The target is a dihydroneopterin aldolase/epimerase domain-containing protein from Bacteria candidate phyla.

Target sequence: MLTISGIKLYTNIGISEEERKEKREIDADVSIDADNFVDLKEVYSLIKDTVEGSAYTLIEDVAKRLLSVLVDVYKPNTLTVKVRKPNPPIGGRVDYIECELVYRGDTKTPNL

Starting antibody Fv, numbered sequentially along each chain: VH: DVQLQESGPGLVKPSQSLSLTCTVTGYSISNIDGMNWIRQFPGNKLEWMGYILLFGIIDYNPSLKSRISITRDTSKNQFFLQLNSVTTEDTATYYCAIVVKVLEYWGQGTLVTVSA VL: DIVLTQSPTIMSVSPGEKVTLTCSASSSISNGLLYWYQQKPGSSPKVWIYSTSKLASGVPARFSGSGSGTSYSLTISSMEAEDAASYFCLQRSSDSRTFGGGTKLELK

Computed backbone of the complex, before any changes:
């Protein structure tokens, strides 16, 4: 299990078009368990390219795209993606909101 | 026993739409991480056309983005390609492919000829 | 978008000779994203090498892959008749895939 924590990402995110006009900082954690060697520098670069190359409405959308791309590329046994948005506009004092998605690969190989 | 089979018309007229179906047997496409369309031109050049990933995330080859659509029907275990406004330059062998772990499964390919 | 250039287009090699096929990228690629495919006439392409250097299941140990940045290679330490095929490199970015033009490897 290899983990990259506290990844700082800058992307256009928000429910309204006005919010999406500026890049905002979000955080991510990614944990990968794969049968083959995983180069963390390559994973980090893919995470940045994936997230910072698009615009999003919700942090759930960021988490979904990130998980889908990493699964497609690395074919992990398990993958956990956490995405955090600091200082959320929810009327109270919280540090962040977080979306967590967990992928567990189907290891059943039909013709083996 | 995973098998993919491309199906659809082998001849399409210019300016019309090309529509292909990939039927998957031996594995559920709701459990597949990626469903792809690829074509191979006369002269053997390969071109990735697009995919559907988990959560229905779709990306297309930028050169095709204005006229391509890829969709799926998990209840039929099928996924589909539509290419609009075809020309003779779209004549190619079309493949569907899925990825299961480190294994890639490709169909046998179907030739589509675009001719008046 | 990244353009992959493979040269030569055709290579003829005698049995037992070392073979090096090259793939050049127009901009830098992460090693985890560079794949090689083998295709024999009448068949669909097969993944041969993934993540620059990792052999797919069933690929003979005489094959190897290497490279980084913009320059990548597939090497066969000793050419065998069954290795005659077309070889394509592929890059896998977060939202696209690009194939090289291929090299047809022939047995002399």
């Amino acid at each position: 299990m290899l983990t990259i924590s506290g990844i700082k990402l800058y992307t256009n995110i928000g429910i309204s078009e006005e919010e999406r006009k500026e890049k905002r900082e979000i955080d991510a954690d990614v944990s990968i368990d794969a049968d083959n060697f995983v180069d963390l520098k390559e994973v980090y670069s893919l995470i940045k390219d994936t997230v910072e190359g698009s615009a999003y409405t919700l942090i759930e959308d960021v988490a979904k795209r990130l998980l889908s791309v990493l699964v497609d590329v690395y074919k992990p046994n398990t993958l956990t993606v956490k995405v955090r948005k600091p200082n959320p506009p929810i009327g109270g004092r919280v540090d962040y909101i977080e979306c967590e998605l967990v992928y567990r690969g189907d290891t059943k190989t039909p013709n083996l | 026993d995973v098998q993919l089979q491309e199906s659809g018309p082998g001849l399409v007229k210019p300016s019309q739409s090309l529509s292909l179906t990939c039927t998957v047997t031996g594995y559920s496409i709701s459990n597949i991480d990626g469903m792809n369309w690829i074509r191979q031109f006369p002269g053997n050049k390969l071109e990735w056309m697009g995919y559907i990933l988990l959560f229905g995330i779709i990306d297309y080859n930028p050169s095709l983005k204005s006229r391509i659509s890829i969709t799926r029907d998990t209840s039929k275990n099928q996924f589909f390609l539509q290419l609009n406004s075809v020309t003779t330059e779209d004549t190619a062998t079309y493949y569907c492919a899925i990825v299961v772990k480190v294994l890639e499964y490709w169909g046998q390919g179907t030739l589509v000829t675009v001719s008046a | 978008d990244i353009v992959l250039t493979q040269s030569p287009t055709i290579m003829s090699v005698s049995p037992g000779e070392k073979v090096t096929l090259t793939c050049s990228a127009s901009s830098s690629i992460s090693n985890g994203l560079l794949y090689w495919y083998q295709q024999k006439p009448g068949s669909s392409p097969k993944v041969w090498i993934y993540s620059t250097s990792k052999l797919a299941s069933g690929v003979p140990a005489r094959f190897s892959g290497s490279g980084s940045g913009t320059s990548y290679s597939l090497t066969i330490s000793s050419m065998e008749a069954e290795d005659a095929a077309s070889y394509f490199c592929l890059q896998r970015s977060s939202d696209s895939r690009t194939f090289g033009g291929g090299t047809k490897l022939e047995l002399k």

All structures and binding effects here are computed, and only experiments could confirm them.

What happens when VH Leu54 changes to His? The predicted effect is strongly negative. In the starting design, our incumbent, this CDR-H2 leucine rests against the target's Ser68, Val71 and Tyr103, and its backbone hydrogen-bonds to Ser68. With histidine, the antibody has no reliable placement. A polar ring is probably a poor substitute on this largely nonpolar patch.

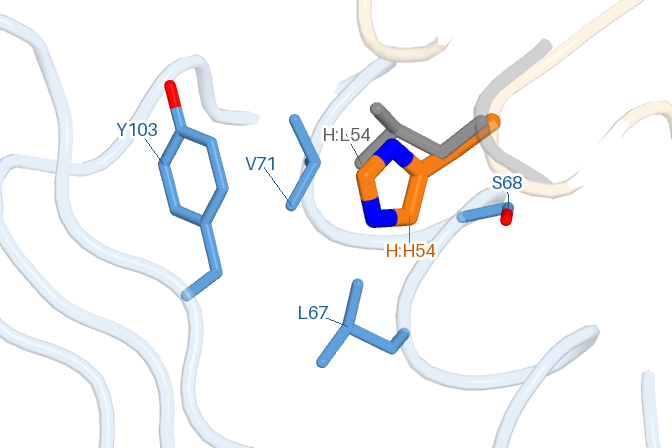
VH Leu54 to His near target Leu67, Ser68, Val71 and Tyr103, with the old side chain gray, the new one orange and the target's residues blue. Throughout, dashed lines are the polar contacts of just the one model drawn; the text follows the consensus of the predictions, so the two can differ.

How about its neighbor, VH Leu53 to Val? This substitution has a strongly negative predicted effect. Leucine lies along a target helix, touching Ser68, Val69 and Asp72, whereas the variant yields no convincing complex. Valine is also hydrophobic, but may be too short to cover that surface.

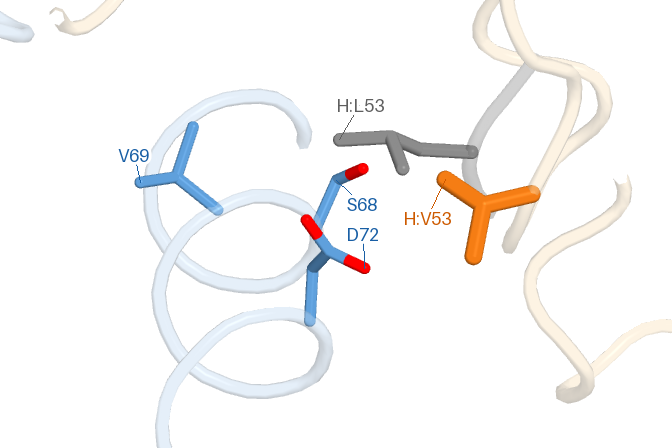
VH Leu53 to Val beside target Ser68, Val69 and Asp72.

What does VL Gly32 to Lys do in CDR-L1? The predicted effect is negative. Glycine's backbone hydrogen-bonds to the target's Glu42. Lysine could in principle pair with that acid, but the binding arrangement becomes uncertain. The loop may need glycine's small size or backbone freedom.

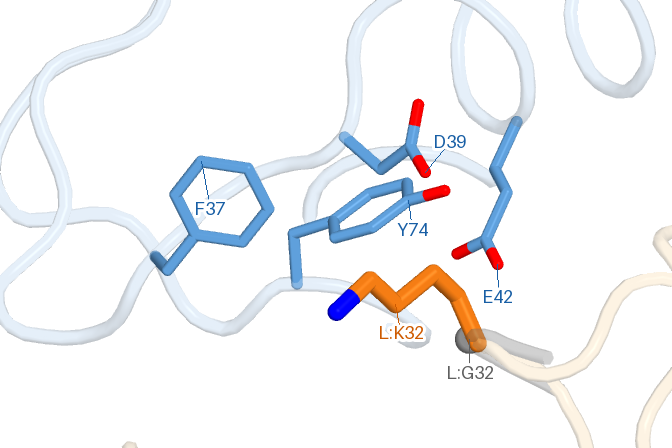
VL Gly32 to Lys, overlaid on the earlier design's pose, near target Phe37, Asp39, Glu42 and Tyr74.

And VH Leu54 to Tyr? Here the predicted effect is strongly negative. Leucine's contacts with the target's Ser68, Val71 and Tyr103 give way to an unresolved binding mode. Together with the histidine result, this suggests that the site suits a flexible aliphatic side chain better than a rigid ring with polar atoms.

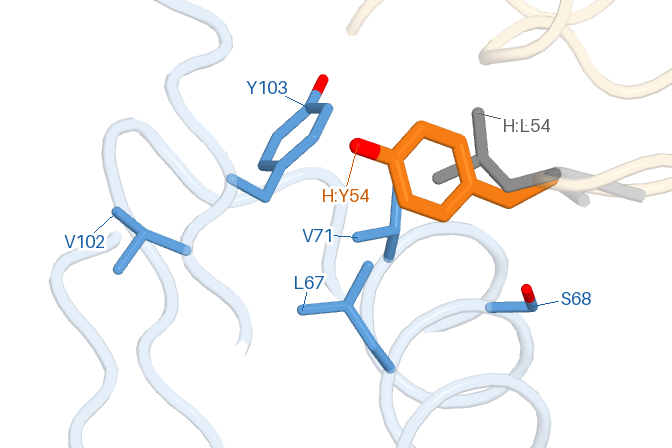
VH Leu54 to Tyr among target Leu67, Ser68, Val71, Val102 and Tyr103.

What comes of VH Gly34 to Arg? Its predicted effect is strongly negative. This CDR-H1 glycine only grazes the target's Asp72. Arginine offers a complementary charge, yet the variant finds no dependable fit, perhaps because there is too little room for so long a side chain.

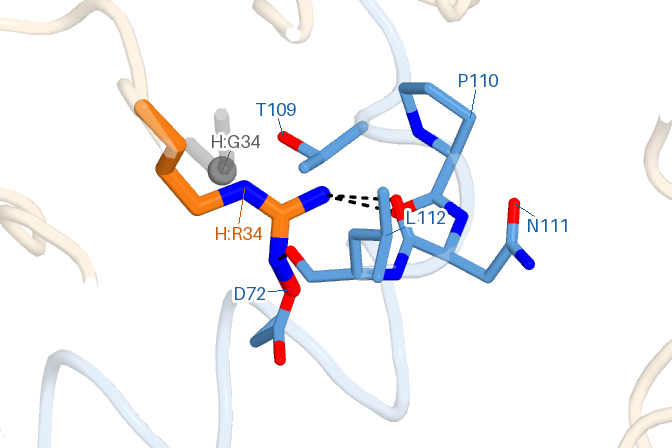
VH Gly34 to Arg near target Asp72, Thr109, Pro110, Asn111 and Leu112.

How does VH Ile57 to Asn fare? For this CDR-H2 substitution, the predicted effect is strongly negative. Isoleucine leans on the target's Arg65 and Ser68, and asparagine leaves the complex poorly defined. Even a charged residue like arginine has a hydrocarbon stem, which a nonpolar neighbor probably covers better than an amide does.

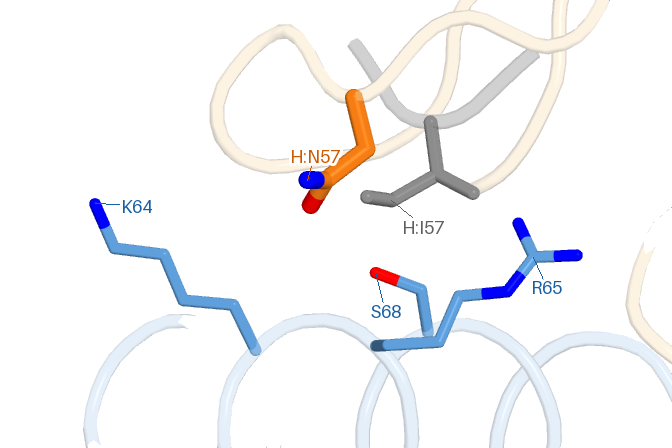
VH Ile57 to Asn beside target Lys64, Arg65 and Ser68.

What about VL Arg97 to Asn in CDR-L3? The predicted effect comes out negative. Arginine forms a salt bridge with the target's Asp72, while the asparagine variant cannot be placed with confidence. Being shorter and neutral, asparagine presumably offers neither the reach nor the charge for that pairing. The starting design is still the incumbent.

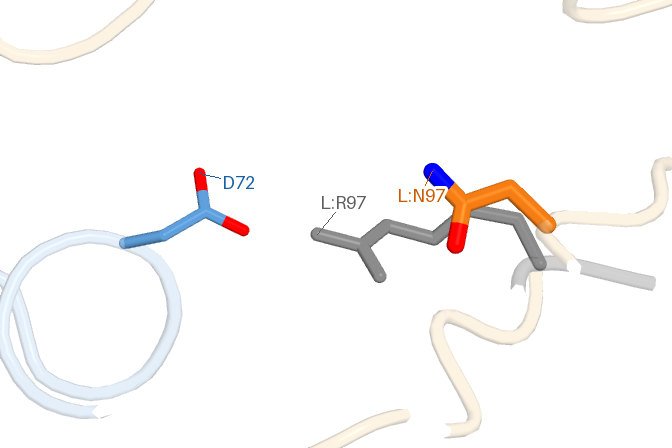
VL Arg97 to Asn with target Asp72.

What follows from VH Leu103 to Lys? The predicted effect is positive, and this variant becomes the incumbent. The CDR-H3 leucine has no consistent contact with the target, but lysine reaches Leu112 at the end of the target chain. Elsewhere, VL Ser30 gains a hydrogen bond to the target's Ser45. Lysine's long stem may supply some packing while its charged tip stays in water, though the distant change makes the cause hard to pin down.

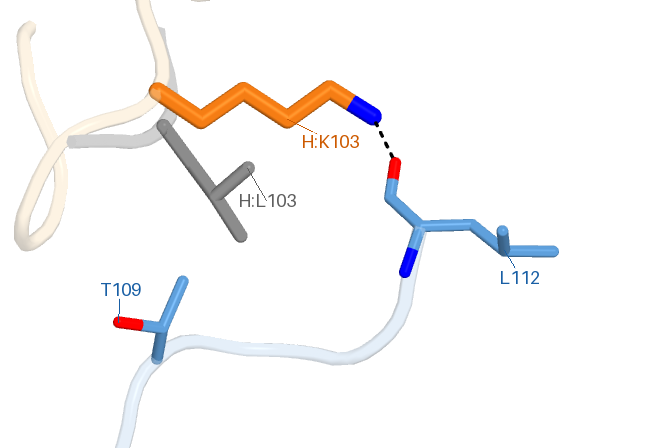
VH Leu103 to Lys near target Thr109 and Leu112.

What if VL Asn31 to Arg is combined with VL Arg92 to Gln? The pair has a positive predicted effect, and both substitutions enter the incumbent. In the preceding design, Asn31 merely brushes a target helix. Arginine lies against its Glu42, Ser45 and Leu46, hydrogen-bonds to Ser45 and forms a salt bridge with Asp49, a natural match between a long basic side chain and an acidic surface. In CDR-L3, Gln92 trades arginine's salt bridge with the target's Asp72 and its packing on Val73 for a hydrogen bond to Asp72.

The effects spread further. VH Tyr27 and Asp33 pick up hydrogen bonds to the target's Asp106 and Tyr103, respectively, and VH Ile57 settles against Ser68. VL Ser30 and Lys54 lose their hydrogen bonds to the target's Ser45 and Phe37 backbone. This variant alone cannot divide the credit between the two substitutions.

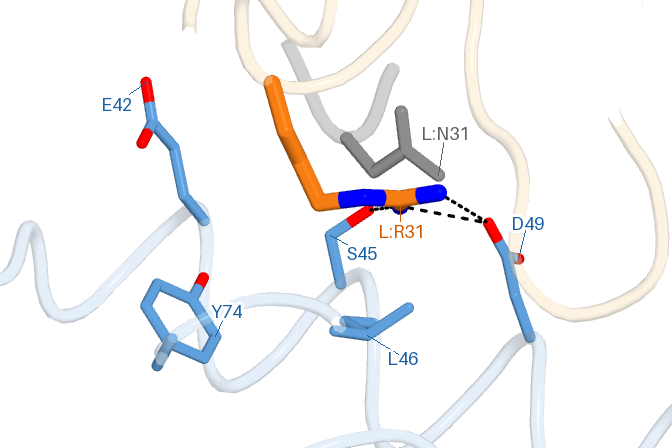
VL Asn31 to Arg alongside target Glu42, Ser45, Leu46, Asp49 and Tyr74.

What does the reversal, VL Arg31 to Asn, reveal with Gln92 left in place? Its predicted effect is negative. The packing, hydrogen bond and salt bridge along the target's Glu42 to Asp49 stretch fade to glancing contact. VL Leu33 now meets the target's Leu46, while VH Ile57 loses touch with Lys64. This isolates Arg31 as a contributor, so it stays, although whether Gln92 improves on arginine remains open.

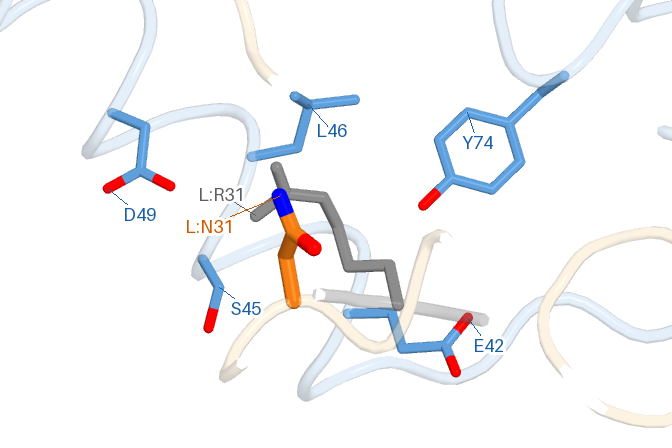
VL Arg31 to Asn alongside target Glu42, Ser45, Leu46, Asp49 and Tyr74.

How do VH Ile57 to Leu and VL Arg31 to Ser behave together? Their joint predicted effect is strongly negative. The incumbent uses Ile57 against the target's Lys64, Arg65 and Ser68, and Arg31 against the helix bearing Asp49. The variant has no credible docking arrangement. Serine lacks arginine's reach and charge, and leucine branches at a different carbon from isoleucine, so either or both could be responsible.

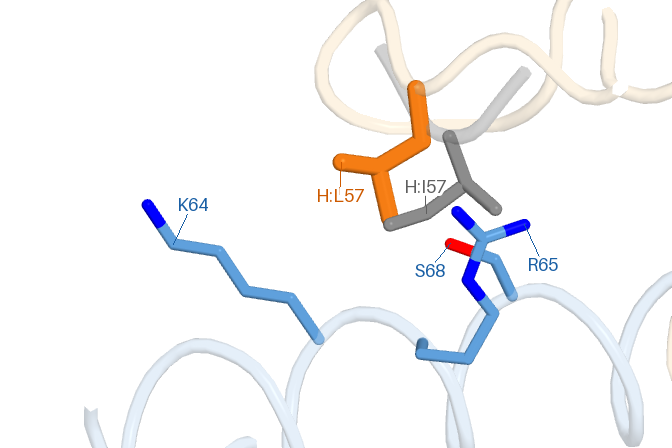
VH Ile57 to Leu beside target Lys64, Arg65 and Ser68.

What is the result of VH Phe55 to Val? A strongly negative effect is predicted. The CDR-H2 phenylalanine spans the target's Lys64 and Leu67 on a helix and Leu101 on a strand. With valine, the placement becomes unreliable, plausibly because it is too small to bridge that hydrophobic surface.

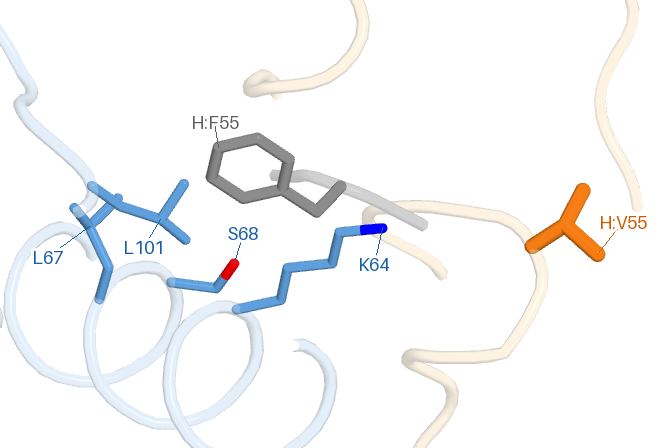
VH Phe55 to Val, overlaid on the earlier design's pose, near target Lys64, Leu67, Ser68 and Leu101.

And VH Ile57 to Val? This time the predicted effect is positive, making Val57 part of the incumbent. Valine keeps the packing against the target's Arg65 and Ser68 but gives up Lys64, so the contacts alone do not explain the gain. Valine and isoleucine are both nonpolar and branch next to the backbone, unlike asparagine or leucine, and that may be the shape this position prefers.

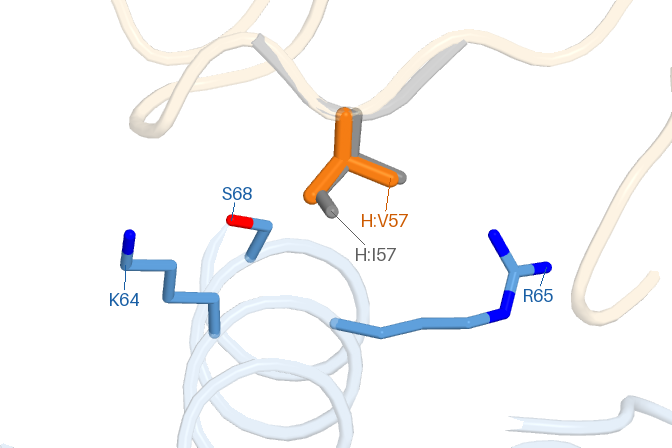
VH Ile57 to Val beside target Lys64, Arg65 and Ser68.

Where does VL Asp95 to Asn lead? The predicted effect is essentially neutral, and the incumbent keeps aspartate. This CDR-L3 residue only skims the target's Arg65, and asparagine skims Arg65 and Gly53. With such marginal contact, the charge seems to matter little.

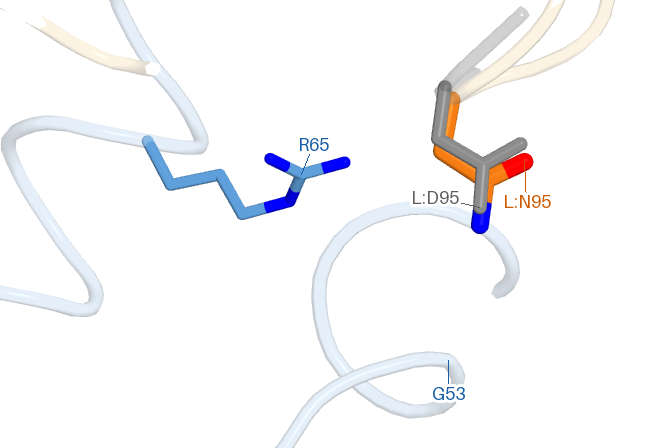
VL Asp95 to Asn near target Gly53 and Arg65.

What about VL Gln92 to Asn? The predicted effect proves strongly negative. Glutamine hydrogen-bonds to the target's Asp72, whereas asparagine leaves the binding mode in doubt. The amide is the same but sits one carbon closer to the backbone, so it may fall short of its partner.

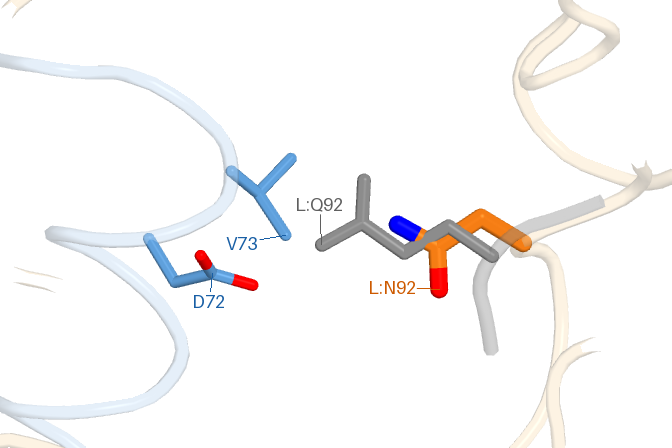
VL Gln92 to Asn near target Asp72 and Val73.

What happens with VH Gly34 to Ser plus VL Gln92 to Leu? Together they have a negative predicted effect, and neither is kept. Ser34 makes a hydrogen bond to the target's Asp72 where glycine had no lasting contact, but Leu92 loses glutamine's bond to that residue and finds no regular partner. VL Ser30 gains packing and a hydrogen bond with the target's Glu42, and VL Tyr35 bonds to Lys75. Meanwhile, VL Arg31 loses its packing on Glu42 and Leu46 and its bond to Ser45. Those losses may outweigh the gains, but neither substitution can be singled out.

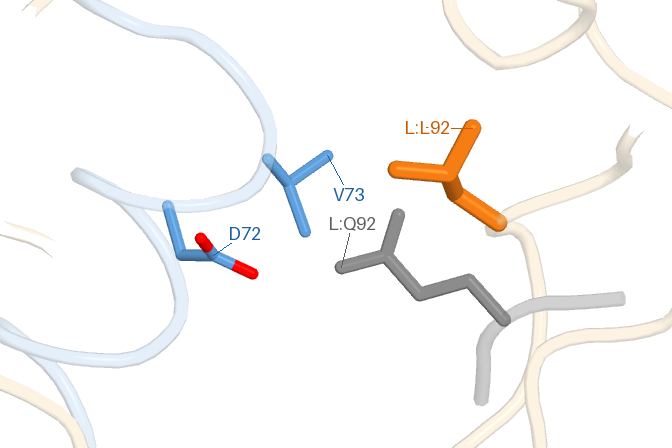
VL Gln92 to Leu near target Asp72 and Val73.

The best design overall carries VH Ile57 to Val, VH Leu103 to Lys, VL Asn31 to Arg and VL Arg92 to Gln. Its predicted effect relative to the start is strongly positive, and its interface is modelled with moderate confidence.

Final sequence: VH: DVQLQESGPGLVKPSQSLSLTCTVTGYSISNIDGMNWIRQFPGNKLEWMGYILLFGVIDYNPSLKSRISITRDTSKNQFFLQLNSVTTEDTATYYCAIVVKVKEYWGQGTLVTVSA VL: DIVLTQSPTIMSVSPGEKVTLTCSASSSISRGLLYWYQQKPGSSPKVWIYSTSKLASGVPARFSGSGSGTSYSLTISSMEAEDAASYFCLQQSSDSRTFGGGTKLELK

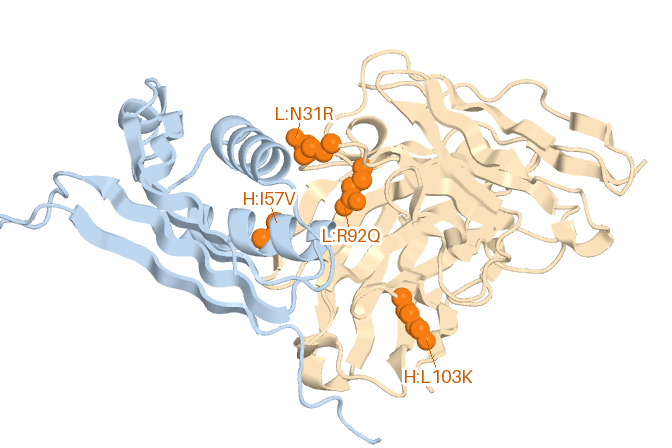
The whole final complex, with the target pale blue, the antibody pale orange and the side chains that differ from the start as orange spheres.

Against this target, the predictions favor a hydrophobic CDR-H2 laid over the Lys64 to Asp72 helix and the adjoining strand. That means leucines at VH 53 and 54, a broad phenylalanine at VH 55 and a compact valine at VH 57. In the modelled complex, VH Asp59 pairs with the target's Arg65 and VH Asp33 bonds to Tyr103, though neither was varied. Lysine is preferred to leucine at VH 103, although its contact with the target's Leu112 does not persist in the final design.

The target's acids call for long polar side chains: VL Arg31 for Asp49 and its helix, and VL Arg97 and Gln92 for Asp72. The predictions argue against shortening those three, shrinking VH Leu53 or Phe55, putting polar rings at VH 54 or an amide at VH 57, and replacing VH Gly34 or VL Gly32 with a long basic residue simply because an acid lies nearby.